The starting design is a 70-residue minibinder that lays two helices across the strands of its target, a 4'-phosphopantetheinyl transferase superfamily protein from Cyanophyceae.

Target: MFQDSVARTKIKGVGVDIASISRIAQLIKNYDRETLTTVFTAGELDYCSSASDLELAYTLCFAIKESVGKALATGLVDIDWHEIEAELNNDRPKICLHGKAHVREQKLGIKKWLVNWWEWECYVLVHVLAV

Starting design: DDEKDEEKTEKEVSKQVEEQEKKVVKEVKDIDEDSELFEKMLEKALKKLAKETLKLVKEELKEKDDDDDD

Folding the sequences together gives this model.
Amino acid sequence: MFQDSVARTKIKGVGVDIASISRIAQLIKNYDRETLTTVFTAGELDYCSSASDLELAYTLCFAIKESVGKALATGLVDIDWHEIEAELNNDRPKICLHGKAHVREQKLGIKKWLVNWWEWECYVLVHVLAV
Amino acid sequence: DDEKDEEKTEKEVSKQVEEQEKKVVKEVKDIDEDSELFEKMLEKALKKLAKETLKLVKEELKEKDDDDDD
């Protein structure tokens, strides 16, 4: 009755981004921690600052946030950057949305996020899937 | 019917990836690097990543077909 005959899309969105490691390295060098918390969560800052390749870790977090914005179709309008959190302590990054970003993913029916990425030259290439 | 839904989903994801990759390549070319060799190498890297992403899409679609309702 309430299920429709139209095929449901299991993939709710996709985001693609590339980020320059050298530009992100400049960002984290040029701004204090208070300013960086407008972009990164405290957990991200703690993890990335202790990573063996911290510039890569920060760049991956940054590219993931941009990719999520593209997958949400509206970009990051009305969403704060730190509401998109990347957890890098796993084989594949995990994404957790908070606040308004979480409300947005719920409205879109997104139940989980998948991330595929690699480092290429001085760039980080990221794809995210909203599922 | 499920195969048609999966093909439609895979095609839509592939289309979105392709569209966004073209934009990303253009943005890098306009701002950072205007080199035909660099552009070709970047496109190749992005296509390799897209292939891996489509594997994830296929795996996700197959897994949900089995018994992922509850």
């Amino acid at each position: 009755m309430f299920q429709d005959s139209v095929a449901r899309t299991k993939i709710k969105g996709v985001g693609v981004d590339i980020a320059s490691i050298s530009r992100i390295a400049q960002l984290i060098k040029n701004y204090d921690r208070e300013t960086l918390t407008t972009v990164f969560t405290a957990g991200e800052l703690d993890y990335c600052s202790s990573a063996s390749d911290l510039e890569l870790a920060y760049t991956l977090c940054f590219a993931i946030k941009e990719s999520v914005g593209k997958a949400l179709a509206t970009g990051l309008v009305d969403i704060d950057w730190h509401e998109i959190e990347a957890e890098l302590n796993n084989d594949r990054p995990k994404i957790c949305l908070h606040g308004k970003a979480h409300v947005r993913e719920q409205k879109l029916g997104i139940k989980k996020w998948l991330v595929n990425w690699w480092e290429w030259e001085c760039y980080v290439l990221v794809h995210v899937l909203a599922v | 019917d499920d195969e048609k839904d999966e093909e439609k989903t895979e095609k839509e994801v592939s289309k979105q990836v392709e569209e966004q990759e073209k934009k990303v390549v253009k943005e890098v070319k306009d701002i950072d690097e205007d080199s035909e060799l660099f552009e070709k190498m970047l496109e190749k890297a992005l296509k390799k990543l897209a292939k891996e992403t489509l594997k994830l899409v296929k795996e996700e679609l197959k897994e949900k077909d089995d018994d992922d309702d509850d």

Helix 1 follows the target from Ile11 to Ile18, while helix 2 covers its Trp118, Trp120, Leu125 and His127. Every structure and effect on binding here is computed, not measured. Each mutant is made from, and compared with, the best sequence so far, the working design.

Can you tell me whether L49F, in helix 2, loses or gains affinity?

Prediction: It gains affinity. Leu49 touches the target's Asn116, Trp117, Trp118, Leu125 and His127. Phe49 keeps only Trp118 and Leu125, so its own contacts don't explain the gain. Nearby changes may contribute: binder Glu52 replaces Lys48 against Trp118 and adds a hydrogen bond. L49F enters the working design.

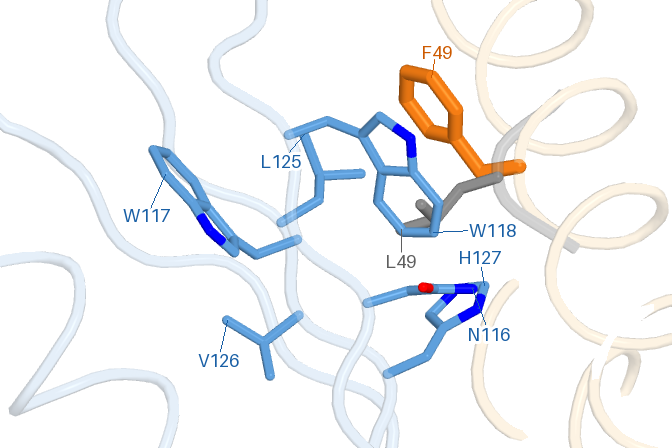
L49F beside target Trp118 and Leu125, with the old side chain gray, the new one orange and target residues blue. Here and below, any dashes link polar atoms that lie close in one sampled model; the text follows the consensus of the predictions, so the two can differ.

Would E27I, in helix 1, count as an affinity-maturing swap?

Prediction: No, it erodes affinity badly. Glu27 sits near the target's like-charged Asp17, so removing its charge looks attractive. Yet the mutant cannot be placed reliably on the target, and the contacts don't say why.

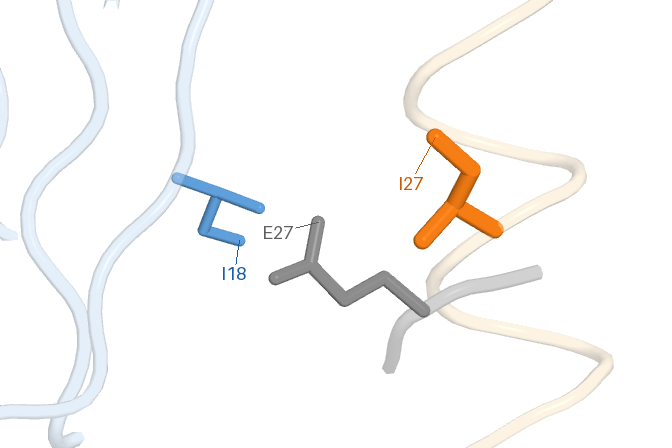
E27I beside target Ile18.

True or false: E21A, also in helix 1, strengthens binding.

Prediction: False; binding gets much weaker. Glu21 only grazes the target's Val16 and His127, but with alanine no dependable binding arrangement emerges. The longer, polar side chain may matter more than those light contacts suggest.

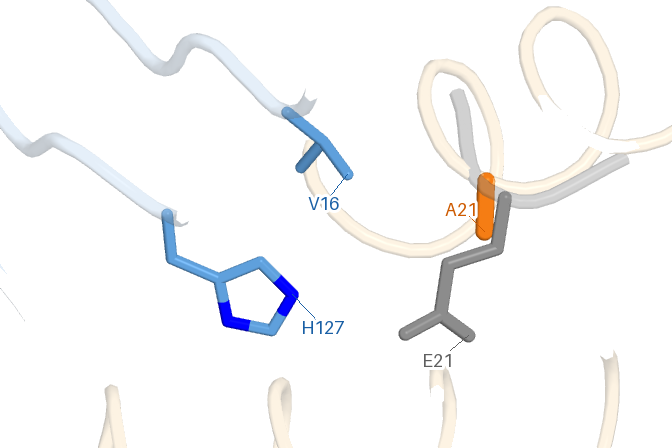
E21A with target Val16 and His127.

Consider Q20E and I31F in helix 1, with F38M in helix 2. Worth it?

Prediction: Probably not; binding is expected to fall. Gln20 hydrogen-bonds to the backbone of target Val14 and Val16, whereas Glu20, lacking the amide donor, merely rests against Val16. Phe31 loses isoleucine's faint touch on target Tyr123, and Met38 keeps target Trp120 but leaves Glu121 and Tyr123. The lost hydrogen bonds are a plausible cause, though no swap is isolated.

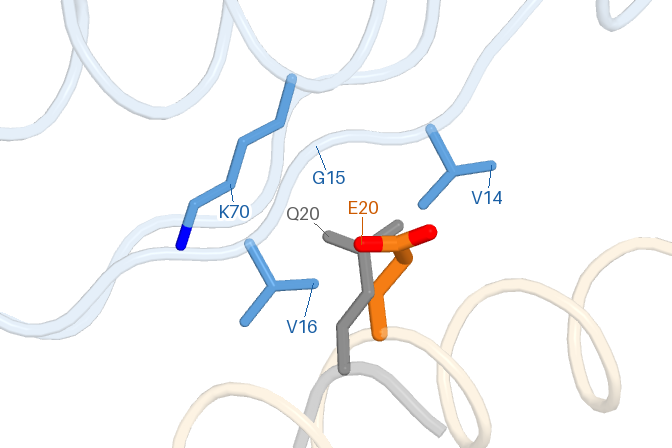
Q20E with target Val14, Gly15, Val16 and Lys70.

Does a mutant combining V13I and E21Q in helix 1 with the reversal F49L lose or gain affinity?

Prediction: It loses affinity. Ile13 keeps target Ile11 but drops Val14, Gln21 hydrogen-bonds to target His127, and Leu49 recovers its earlier partners. The loss agrees with the earlier preference for phenylalanine over leucine, although the other swaps may share the blame.

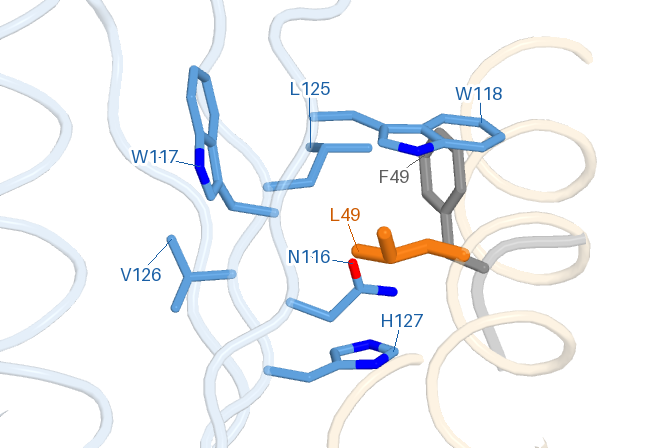
F49L among target Asn116, Trp118, Leu125 and His127.

Would I31E, late in helix 1, mature affinity?

Prediction: Yes, it does. Ile31 just brushes the target's Tyr123, while Glu31 forms a salt bridge and a backbone hydrogen bond with the target's Arg23. An acid probably suits this spot because a positive partner is within reach. The swap is kept.

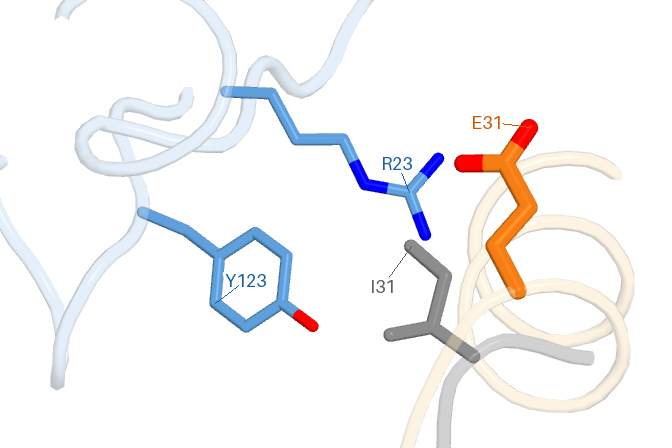
I31E with target Arg23 and Tyr123.

True or false: A45V in helix 2, with the loop swaps D34L and D68E, strengthens binding.

Prediction: True, binding improves. Ala45 touches target Trp120, and the larger valine reaches Trp118 too. Leu34 gains a glancing contact with target Tyr123, position 68 stays free, and binder Leu42 and Leu46 settle against target Ile18. Fuller hydrophobic packing may be the reason, but the credit cannot be divided. All three swaps carry forward.

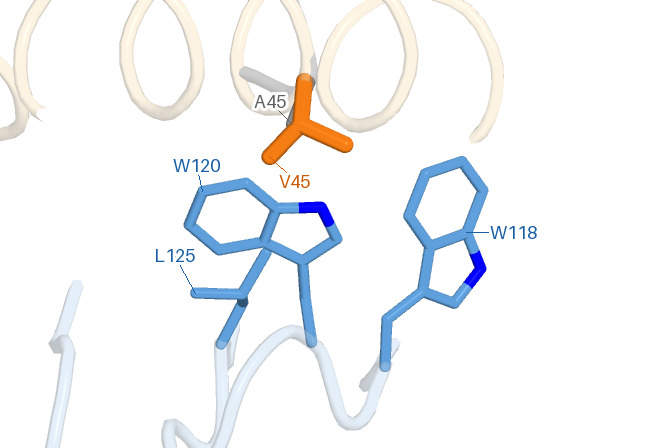
A45V with target Trp118, Trp120 and Leu125.

How about L42W with L61N, both in helix 2? Worth making?

Prediction: Probably not; a steep fall in binding is expected. Leu42 nestles against target Ile18 and Trp120, and Leu61 skims target Thr9. The mutant has no trustworthy placement. Tryptophan may be too bulky here, though L61N could also contribute.

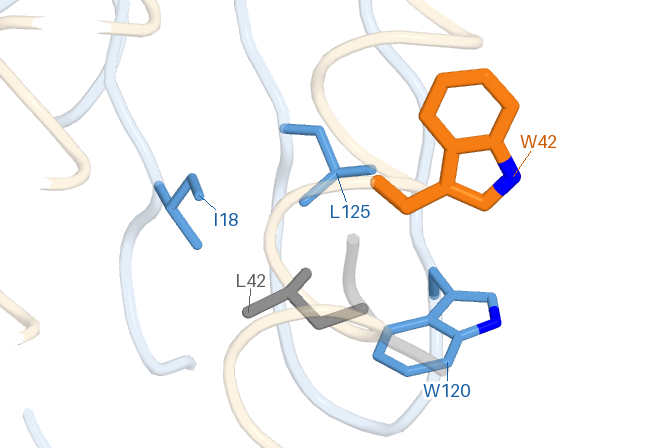
L42W, laid onto the earlier pose, with target Ile18, Trp120 and Leu125.

Is affinity lost or gained with F38E in helix 2 and D70N at the tail?

Prediction: Neither, to speak of. Phe38 lies against target Trp120, Glu121 and Tyr123, while Glu38 hardly reaches Trp120. Position 70 has no lasting contact either way. The ring's packing appears dispensable, but the working design stays as it is.

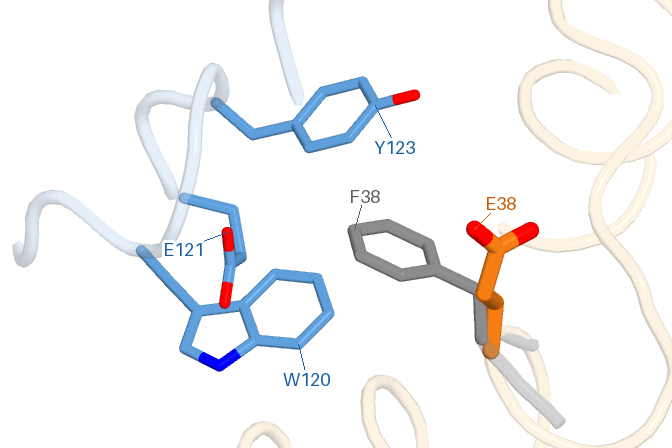
F38E with target Trp120, Glu121 and Tyr123.

Would F49W be considered affinity-maturing?

Prediction: No, it erodes affinity sharply. By now Phe49 contacts the target from Asn116 to Trp118 and from Leu125 to His127. Trp49 retains only Trp118 and Leu125 and picks up Trp120, suggesting that the larger ring cannot occupy the same seat.

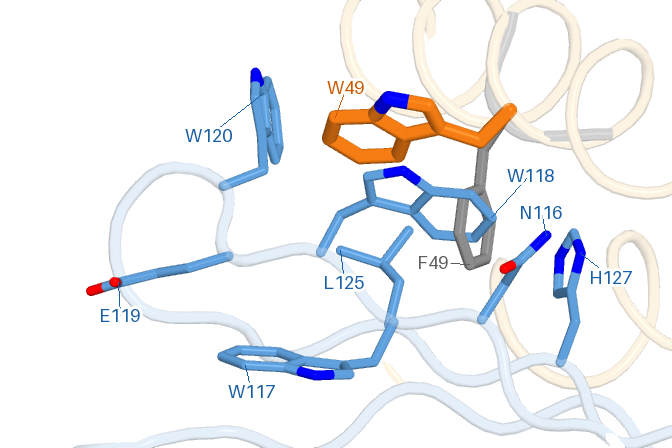
F49W among target Asn116, Trp118, Trp120, Leu125 and His127.

True or false: V13K in helix 1, with L61V and K64N in helix 2, strengthens binding.

Prediction: False; binding gets far weaker, and the binder's position becomes uncertain. Val13 sits against target Ile11 and Val14, while Leu61 and Lys64 scarcely meet target Thr9 and Ser5, respectively. A charge on valine's hydrophobic patch is one possible cause.

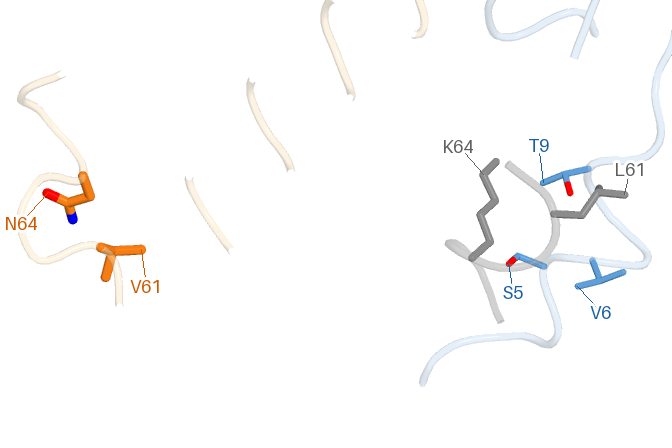
K64N and L61V, laid onto the earlier pose, with target Ser5, Val6 and Thr9.

Suppose we make D70Q alone, at the tail. Worth it?

Prediction: Not for binding; little change is expected. Neither side chain holds on to the target, which fits the flat result. The swap is left out.

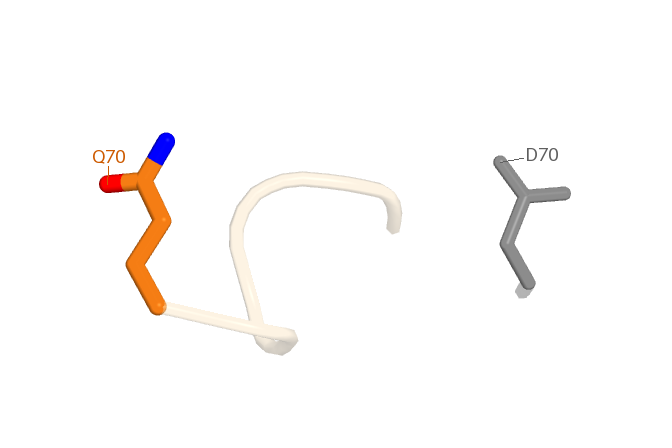
D70Q, with the old binder laid onto the new pose and no target residue close enough to draw.

Could you say whether A50G, in helix 2, loses or gains affinity?

Prediction: It loses a great deal. Ala50 makes only slight contact with target His127, yet the mutant finds no convincing fit. Glycine's flexibility may weaken the helix in the middle of its binding face.

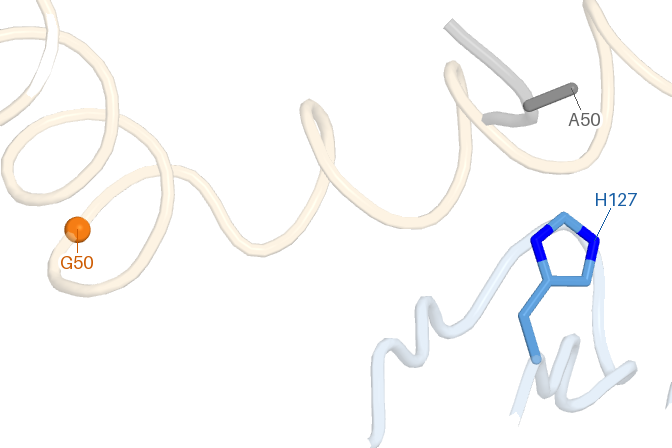
A50G, laid onto the earlier pose, with target His127.

Would V24E and E27R, together in helix 1, mature affinity?

Prediction: Yes, affinity rises. Val24 touches only target Ile18. Glu24 also lies along target Val16 and Asp17, hydrogen-bonds to Ile18's backbone and forms a salt bridge with target Lys70. Arg27 bonds to Ile18's backbone too, where Glu27 has no steady partner. These polar links seem to outweigh placing Glu24 near the like-charged Asp17. The swaps are kept as a pair, their separate effects unknown.

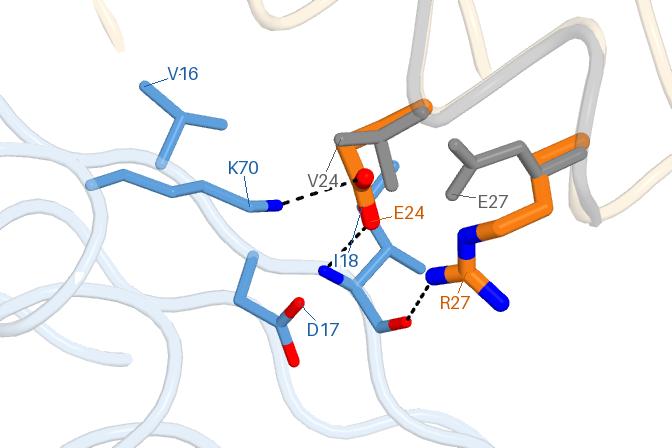
V24E and E27R with target Val16, Asp17, Ile18 and Lys70.

True or false: D2A, at the start of helix 1, with F49Q strengthens binding.

Prediction: False; binding is essentially unchanged. Position 2 stays clear of the target. Gln49 still lies against target Trp118, Leu125 and His127, and adds hydrogen bonds to His127 and the backbone of Asn116 and Leu125. These may compensate for the lost ring. The working design retains Asp2 and Phe49.

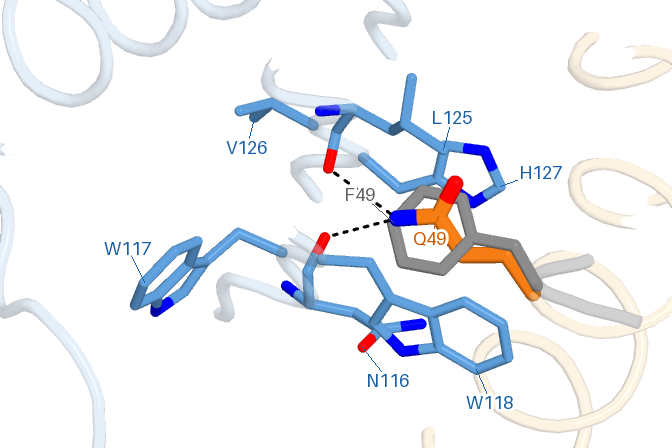
F49Q among target Asn116, Trp118, Leu125 and His127.

What about V13Q in helix 1 with L46F in helix 2? Worth it?

Prediction: Probably not; binding is expected to drop heavily. Val13 covers target Ile11 and Val14, Leu46 covers target Ile18 and Leu125, and the mutant cannot be positioned with confidence. Polarity at the first site, bulk at the second, or both could be responsible.

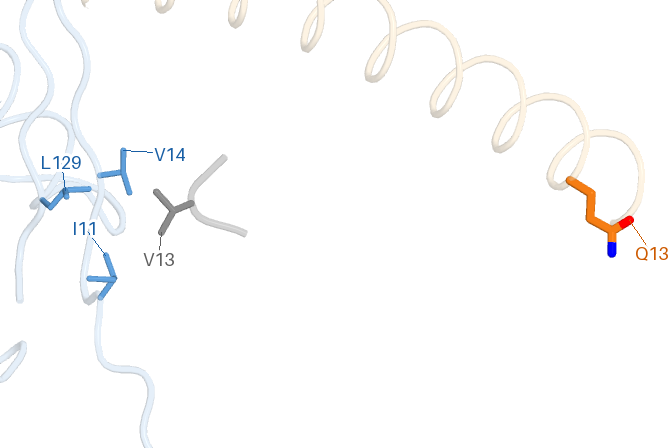
V13Q, laid onto the earlier pose, with target Ile11, Val14 and Leu129.

The best design overall carries V24E, E27R, I31E, D34L, A45V, L49F and D68E. Its interface is modelled with confidence, and it is predicted to bind far better than the start.

Final design: DDEKDEEKTEKEVSKQVEEQEKKEVKRVKDEDELSELFEKMLEKVLKKFAKETLKLVKEELKEKDDDEDD

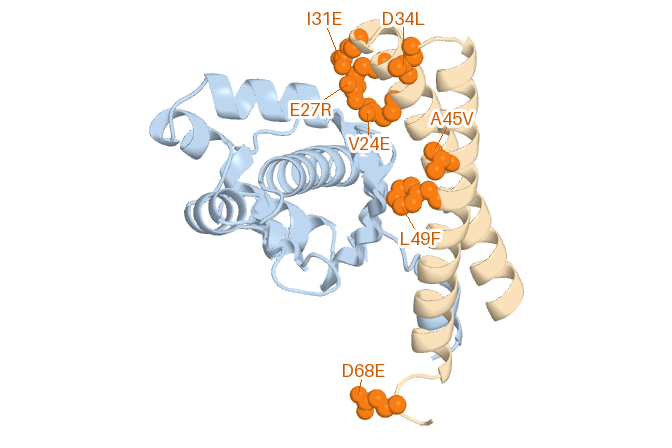
The final complex, with the target pale blue, the binder pale orange and side chains that differ from the start as orange spheres.

So what does this target want? Along binder helix 1, the predictions favor polar side chains that meet its backbone and charges: Gln20, Glu24 and Arg27 bonding to the strand, Glu21 reaching target His127, and acids at 24 and 31 pairing with target Lys70 and Arg23. They favor moderately sized hydrophobic residues at binder positions 13, 42, 45 and 46, though that evidence comes from combined swaps. Binder position 49 takes phenylalanine or, apparently as well, a hydrogen-bonding glutamine. Binder Thr53 and Glu60 add polar links but go untested, while Phe38 and the tail's tip seem tolerant.

The predictions argue against tryptophan at 49, glycine at 50, alanine at 21 and isoleucine at 27 in the binder and, less certainly, against an acid at 20, polar residues at 13, and large rings at 42 or 46.